# Substitutions at the interface of a minibinder for a DUF5680 domain

The target was a DUF5680 domain-containing protein from unclassified Bifidobacterium.

Target sequence: MISTSLSSFLVSAKAATYAAEKPVTFEPAFPGSHEFRFAKDNLHYRDIYYGSLHFAGQEIVEDESRAMWSMVYSGGILSNSTNPDNKNRDGNATEIYRFLKLALRKVSSDAPYRGPASFEAGEYRYTNRYIGDISDFSGEETIYAGSLPVYHLHYSGGSLQ

Starting binder sequence: SLFDLPEEEQRKVRREFGKLAREMMRLNLEAGDKGFTPEQAKAYMALIRKMEEVFREARRRGS

Co-folded model of the target and the binder:
Amino acid sequence: MISTSLSSFLVSAKAATYAAEKPVTFEPAFPGSHEFRFAKDNLHYRDIYYGSLHFAGQEIVEDESRAMWSMVYSGGILSNSTNPDNKNRDGNATEIYRFLKLALRKVSSDAPYRGPASFEAGEYRYTNRYIGDISDFSGEETIYAGSLPVYHLHYSGGSLQ
Amino acid sequence: SLFDLPEEEQRKVRREFGKLAREMMRLNLEAGDKGFTPEQAKAYMALIRKMEEVFREARRRGS
């Protein structure tokens, strides 16, 4: 019951924040960080991260000011994918992150952490695997340009109660 | 990869991330809308570096 409600809330929060066309941004906790917020009923969501090509952050859900759930993550563009001597357009970080956003828009309540198990567009392929459930999980997502991994991120999270 | 580790090692990694997540969250909630003091920012960045170190080592061991 509670985890179903949390799952739906997370899908809504992600659709309104980093997956949205016009996400509402907030003043960062310190220079160089970025923050998104979303609230519905008694639940409040924050996503705080920093970095660009490589980034790390945390999502937090509070229930009436009581922290109940969190997910930490770290990842980004793999170093060999942006080599200037490589004329392959698949090494373009901007293009990779645009594709990532498309994949993350496919998030569902069954696994409301990142994107779907797989997603493809053009020459890019997104994969996502996890173990556990919404109360205690870890996962990894990868983007491939053809057969070449160009992006990787690890995440871990669960209930704080 | 993380999934190539034995199950016991996977649980240890999740527990370590859980501890880091709680400390990161505490700092964020304490700061609220006021932003971090220099000491809080330094502590938070140390937690981030530790989180990334745990991730790197889990990847190496799982390969």
């Amino acid at each position: 019951m509670i985890s179903t409600s949390l799952s739906s809330f997370l899908v809504s929060a992600k659709a309104a924040t980093y997956a949205a066309e016009k996400p509402v941004t907030f003043e960062p906790a310190f220079p160089g960080s970025h923050e998104f917020r979303f609230a519905k009923d008694n639940l409040h969501y924050r996503d705080i991260y920093y970095g660009s090509l490589h980034f790390a952050g945390q999502e937090i859900v509070e229930d009436e000011s009581r922290a109940m759930w969190s997910m930490v993550y770290s990842g980004g563009i793999l170093s060999n994918s942006t080599n200037p001597d490589n004329k392959n357009r698949d090494g373009n970080a901007t293009e990779i992150y645009r594709f990532l956003k498309l994949a993350l828009r496919k998030v569902s309540s069954d696994a409301p952490y990142r994107g779907p198990a797989s997603f493809e567009a053009g020459e890019y392929r997104y994969t996502n695997r996890y173990i556990g459930d919404i109360s205690d999980f870890s996962g990894e997502e990868t983007i491939y340009a053809g057969s070449l991994p160009v992006y990787h991120l690890h995440y871990s999270g669960g209930s704080l109660q | 990869s993380l999934f190539d580790l034995p199950e016991e090692e996977q649980r240890k990694v999740r527990r370590e991330f859980g501890k880091l997540a709680r400390e990161m969250m505490r700092l964020n909630l304490e700061a609220g809308d006021k932003g971090f003091t220099p000491e809080q920012a330094k502590a938070y960045m140390a937690l981030i570096r530790k989180m990334e170190e745990v991730f790197r080592e889990a990847r190496r061991r799982g390969s």

Every structure and every outcome described here was computed by a structure prediction model, and none has been tested by experiment.

## Facing positions on the two helices

The first design combined R22W + I48E. Looking at this pair, the predicted binding verdict was strongly unfavorable, and the working design stayed as it was. Binder Arg22, on helix 1, had hydrogen-bonded to the backbone of target Leu160 and packed against that residue, while binder Ile48, on helix 2, had rested on target Ala56. With both changed, the model no longer settled on a placement. A charged Glu against nonpolar Ala56 is a plausible cause, but the pair does not separate the two effects.

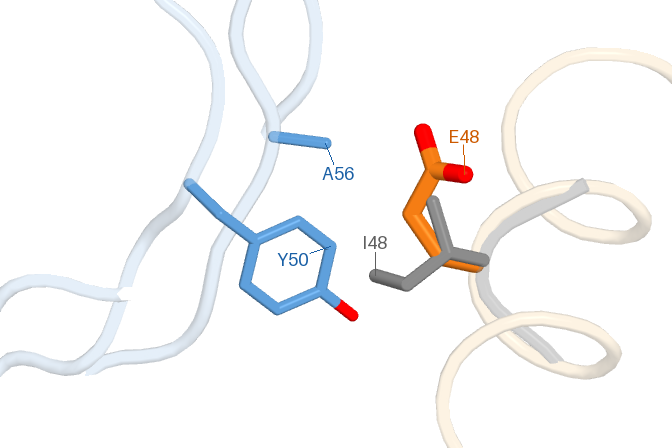
I48E in the binder, modelled in the pose of the earlier design, with the old side chain in gray, the new one in orange and target Tyr50 and Ala56 in blue. Throughout, dashed lines are the polar contacts of just the one model drawn; some don't hold up in repeat predictions, and the text doesn't count them.

The second design carried N28D + E52M. Should both be made, recognition of the target was predicted to deteriorate greatly, so neither was kept. Binder Asn28, on helix 1, had packed on target Ile48, and binder Glu52, on helix 2, had hydrogen-bonded to target Ser74. No dependable placement remained from which to read new contacts. Asp would bring a negative charge to nonpolar Ile48, which may have contributed; the share owed to Met52 is unknown.

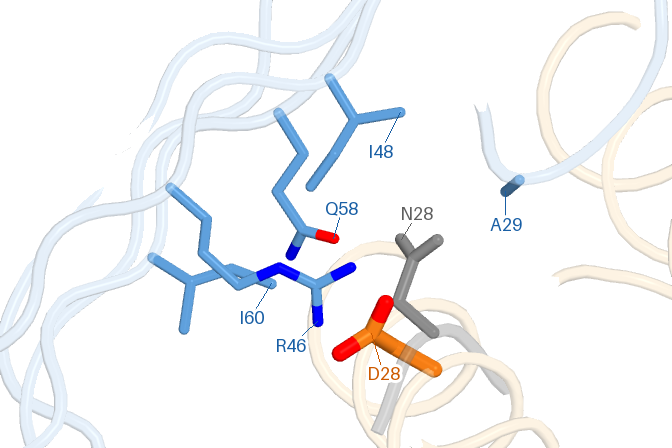
N28D in the binder, modelled in the pose of the earlier design, near target Ala29, Arg46, Ile48, Gln58 and Ile60.

Next came R22E + E52L. This variant of the binder was predicted to lose affinity, again by a large margin, and the working design was retained. The substitutions replaced Arg22, with its hold on the Leu160 backbone, and Glu52, with its hydrogen bond to Ser74. The predicted complex again lacked a settled arrangement. Glu reverses the charge at position 22 and Leu cannot hydrogen-bond through its side chain at position 52, so either change, or both, may have been responsible.

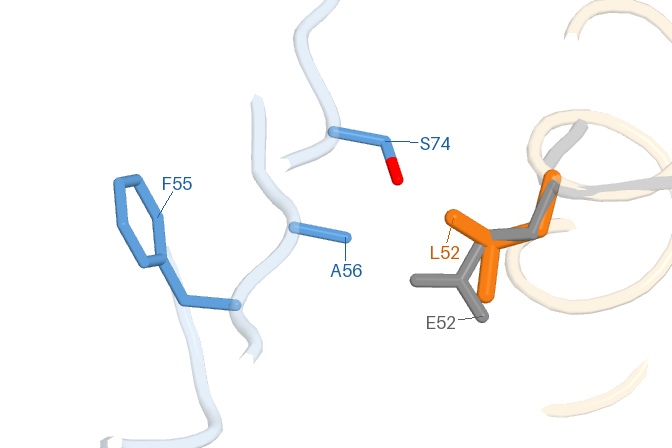
E52L in the binder, modelled in the pose of the earlier design, near target Phe55, Ala56 and Ser74.

## The middle of helix 1

Record for G18R. Predicted outcome: gain of affinity. The substitution was carried forward. Binder Gly18 had made no lasting contact with the target. Arg18 formed a salt bridge with target Asp136, hydrogen-bonded to the backbone of Ser135, Gly157 and Ser159, and packed on Gly158. The likely reason is that a long, positively charged side chain met a negative partner where Gly had offered no side chain at all.

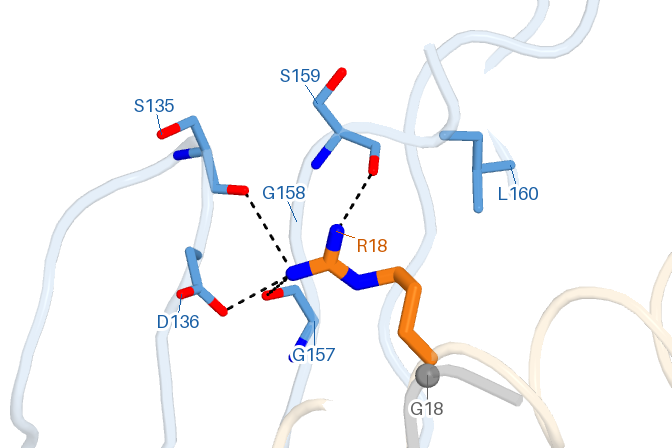
G18R in the binder, near target Ser135, Asp136, Gly157, Gly158, Ser159 and Leu160.

The following design made F17L, one turn of thought away from Arg18 in sequence terms: its immediate neighbor. Looking at F17L, the predicted binding verdict was favorable, and Leu17 joined the working design. Both Phe17 and Leu17 packed on target Val72 and Ser156. Elsewhere, binder Phe55 gained packing on Ser156 and binder Arg59 a hydrogen bond to target His152, while Met25 and Asn28 each lost a backbone hydrogen bond to the target. These mixed changes do not clearly explain the gain.

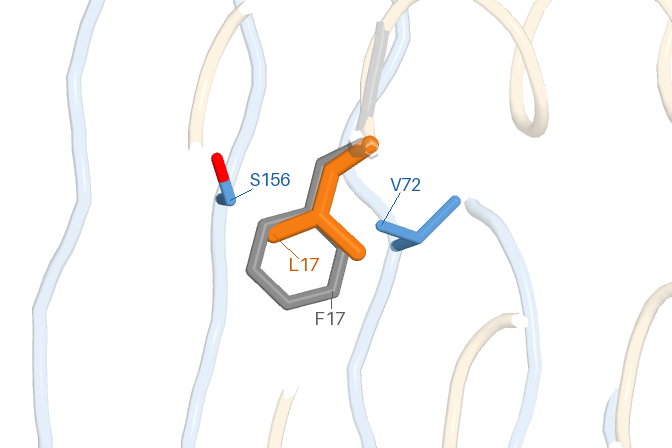
F17L in the binder, near target Val72 and Ser156.

L17F + Y44F restored the original Phe17 and also altered helix 2. Should the pair be made, recognition was predicted to deteriorate, and the working design kept Leu17 and Tyr44. Phe17 packed on the same Val72 and Ser156 as Leu17. Binder Phe44 still packed on target Phe30 and added target Ile48. The listed contacts therefore do not account for the loss. It agrees with the earlier preference for Leu17, but Y44F was not tested separately.

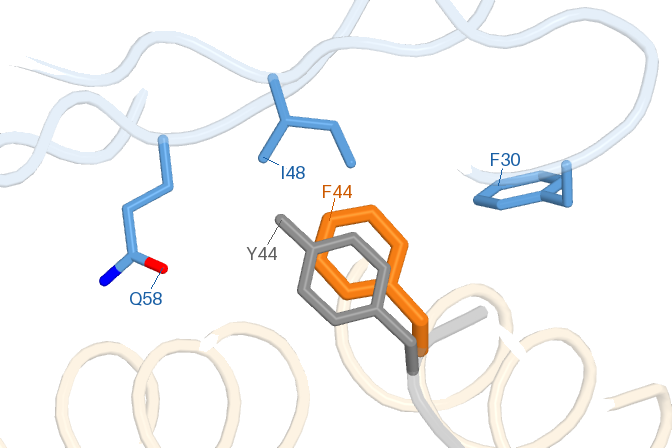
Y44F in the binder, near target Phe30, Ile48 and Gln58.

The R18Y + E52D variant was predicted to keep its affinity, and neither substitution was adopted. Tyr18 gave up the polar contacts of Arg18, including the salt bridge with Asp136, and packed on target Leu160 instead. Asp52 preserved the contacts of Glu52: hydrogen bonds to target His54 and Ser74, and packing on Ala56. Nonpolar contact by Tyr18 may have compensated for the lost charge pairing, although the combination leaves this uncertain.

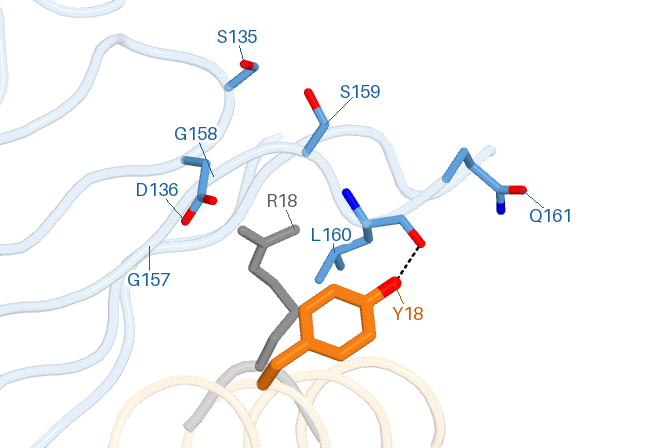
R18Y in the binder, near target Ser135, Asp136, Gly157, Gly158, Ser159, Leu160 and Gln161.

## Helix 2 and the loop before it

Record for M45L. Predicted outcome: no change in affinity. The working design retained Met45. This helix 2 residue packed on target Phe30 and Tyr50, and Leu45 did the same. Both side chains are nonpolar and of similar size, which probably explains why the exchange made little difference.

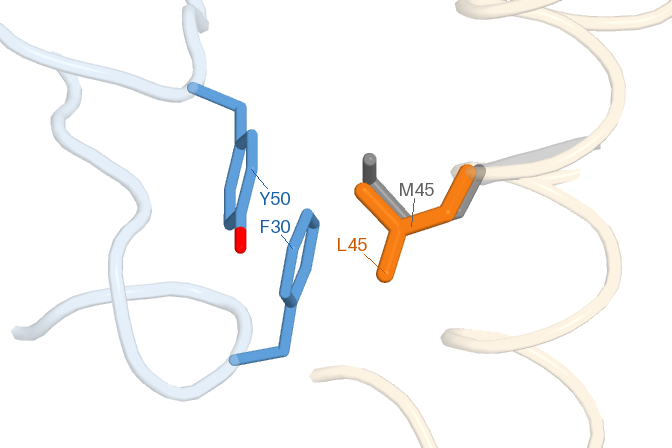
M45L in the binder, near target Phe30 and Tyr50.

F36L + M45L extended the exchange to the loop between the helices. Looking at the pair, the predicted binding verdict was neutral, and neither substitution was carried forward. Leu36 kept the hydrogen bond between its own backbone and that of target Ala29, as well as packing on Phe30. Leu45 again covered Phe30 and Tyr50. Nonpolar packing was evidently preserved at both positions, even without the aromatic ring of Phe36.

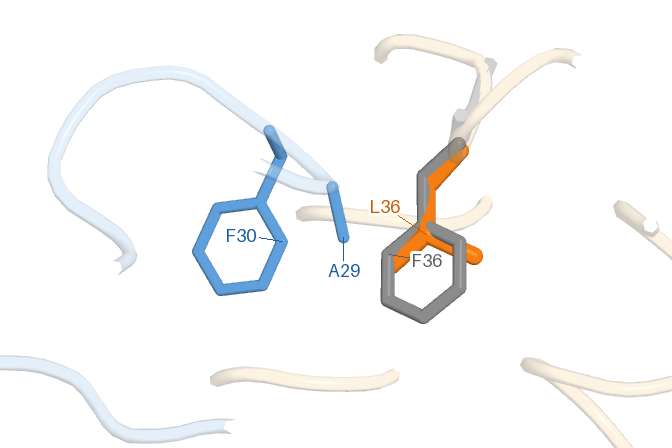
F36L in the binder, near target Ala29 and Phe30.

Should Y44T + E52A be made, recognition of the target was predicted to deteriorate greatly; both were rejected. Tyr44 had packed on Phe30, whereas Thr44 made no lasting contact. Glu52 had hydrogen-bonded to His54 and Ser74 and packed on Ala56, whereas Ala52 had only slight contact with Ser74. The loss of side-chain bulk at both positions is a reasonable explanation, but the design does not show which mattered more.

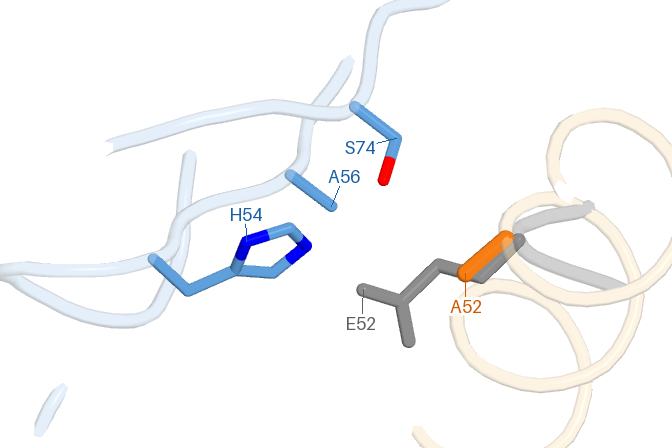
E52A in the binder, near target His54, Ala56 and Ser74.

The E52I variant of the binder was predicted to keep its affinity, and Glu52 remained in the working design. Ile52 lost the hydrogen bonds to His54 and Ser74 but still packed on Ala56, and binder Met51 gained contact with Ala56 as well. Nonpolar packing may have made up for the missing polar contacts. Losing those hydrogen bonds was thus not, by itself, predicted to be costly.

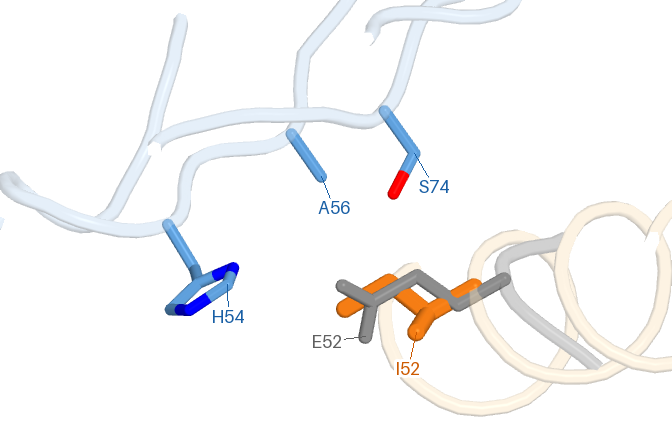
E52I in the binder, near target His54, Ala56 and Ser74.

Record for A41R. Predicted outcome: no change in affinity. Ala41 was retained. Near the start of helix 2, both Ala41 and Arg41 packed on target Phe30, and Arg41 gained no charged partner. That probably left its added length and charge with little to contribute.

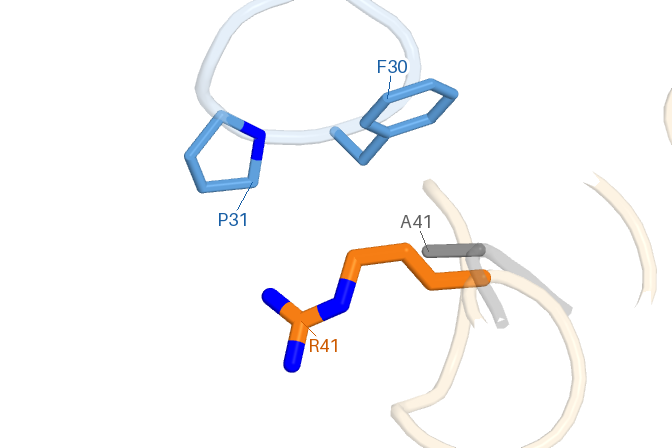
A41R in the binder, near target Phe30 and Pro31.

## The far end of helix 2

Looking at F55L, the predicted binding verdict was unfavorable, and Phe55 stayed. The original side chain packed across target Val72, Tyr73, Ser74, His154, Tyr155 and Ser156; Leu55 retained only His154. The smaller, non-aromatic side chain probably covered too little of this surface.

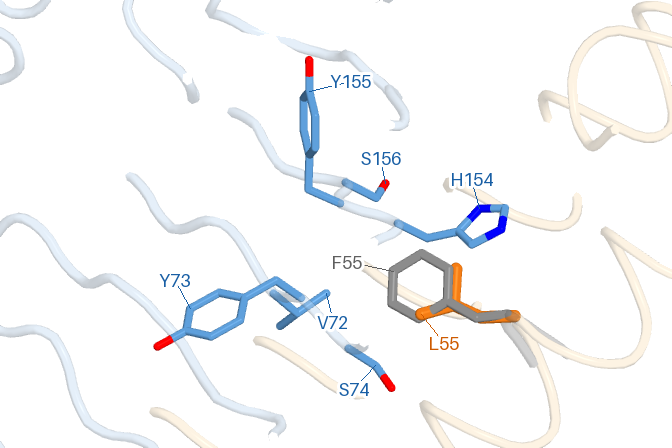
F55L in the binder, near target Val72, Tyr73, Ser74, His154, Tyr155 and Ser156.

Should F36V + F55E be made, recognition was predicted to deteriorate, and the working design was unchanged. Val36 packed on Ala29 and Phe30 but lost the backbone hydrogen bond to Ala29. Glu55, like Leu55 before it, kept only His154. The loss of broad aromatic packing at position 55 is a likely contributor, though Val36 may also have played a part.

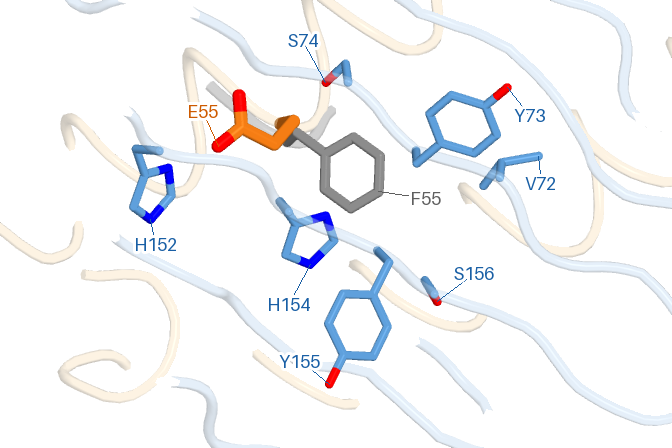
F55E in the binder, near target Val72, Tyr73, Ser74, His152, His154, Tyr155 and Ser156.

The I48L + R59D variant of the binder was predicted to gain affinity, and both substitutions were carried forward. Ile48 had only grazed Ala56 in the working design, whereas Leu48 packed on it. Asp59 lost the hydrogen bond of Arg59 to His152, kept packing on His154, and lay near target Glu140, which has the same charge. Firmer nonpolar contact by Leu48 may have outweighed that unfavorable proximity, but the two effects were not separated.

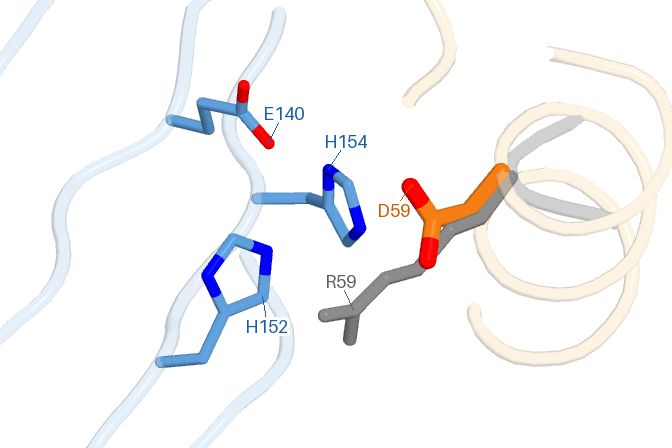
R59D in the binder, near target Glu140, His152 and His154.

## Helix 1 against the central strands

Record for M25A + N28L. Predicted outcome: gain of affinity. Both substitutions entered the working design. Ala25 kept packing on target Ile60 but released Ala67 and Leu160. Asn28 had made only light contacts, whereas Leu28 packed on target Arg46, Ile48 and Ile60. Arg18 also gained packing on Asp136, Gly157 and Leu160. A nonpolar Leu beside two Ile residues offers a plausible reason, although the contribution of Ala25 is unresolved.

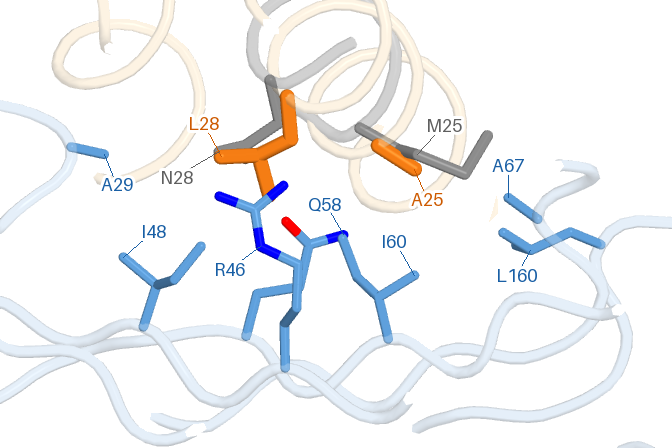
M25A and N28L in the binder, near target Ala29, Arg46, Ile48, Gln58, Ile60, Ala67 and Leu160.

## The loop between the helices

Looking at F36L on its own, the predicted binding verdict was neutral, and Phe36 was retained. Leu36 kept the backbone hydrogen bond to Ala29 and the packing on Phe30, but lost packing on Ala29. The contacts that remained were apparently sufficient, in line with the earlier pair containing F36L.

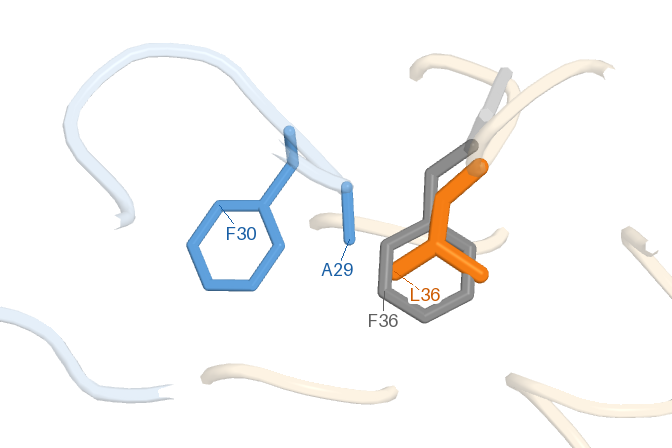
F36L in the binder, near target Ala29 and Phe30.

## The assembled interface

The best design overall was the working design left by M25A + N28L. It carried F17L, G18R, M25A, N28L, I48L and R59D, and was predicted to bind far better than the starting design.

Final binder sequence: SLFDLPEEEQRKVRRELRKLAREMARLLLEAGDKGFTPEQAKAYMALLRKMEEVFREADRRGS

In the computed complex, helix 1 placed Arg14 and Arg18 in salt bridges with target Asp136, and Leu28 against Ile48 and Ile60. Helix 2 placed Tyr44 and Met45 on Phe30, and Phe55 across the strand residues from Val72 to Ser74 and from His154 to Ser156.

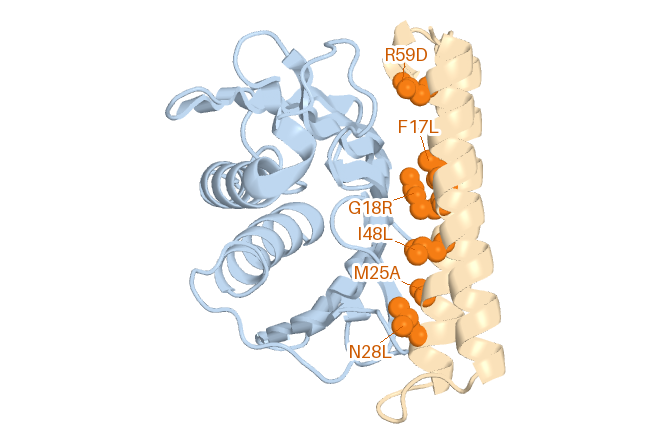
The whole final complex, with the target in pale blue, the binder in pale orange and the side chains that differ from the start as orange spheres.

## What this target wants from a binder

The predictions favor a largely nonpolar binder surface with positive charge at selected points. Position 55 has the clearest requirement: a large aromatic side chain, since Leu alone was unfavorable and Glu was unfavorable in a pair. Position 18 favors Arg over Gly, near Asp136; Tyr may also serve, but was tested only alongside E52D. Position 17 favors Leu over Phe, for reasons the contacts do not reveal.

Opposite Ile48 and Ile60, position 28 appears to suit Leu, while Asp there belonged to a strongly unfavorable pair. Position 48 likewise appears to suit Leu against Ala56, and Glu is best avoided. Both readings rest on paired substitutions, as do the gains that included Ala25 and Asp59.

Around Phe30, nonpolar contact matters more than exact identity: Met or Leu served at position 45, and Phe or Leu at position 36. Tyr44 is best kept, because its replacements occurred only in unfavorable pairs. Arg22 is also prudent to retain, as Trp and Glu both appeared in strongly unfavorable pairs. Position 52 is more permissive, since Ile alone was neutral; the poor results with Met, Leu and Ala there all came with a second substitution.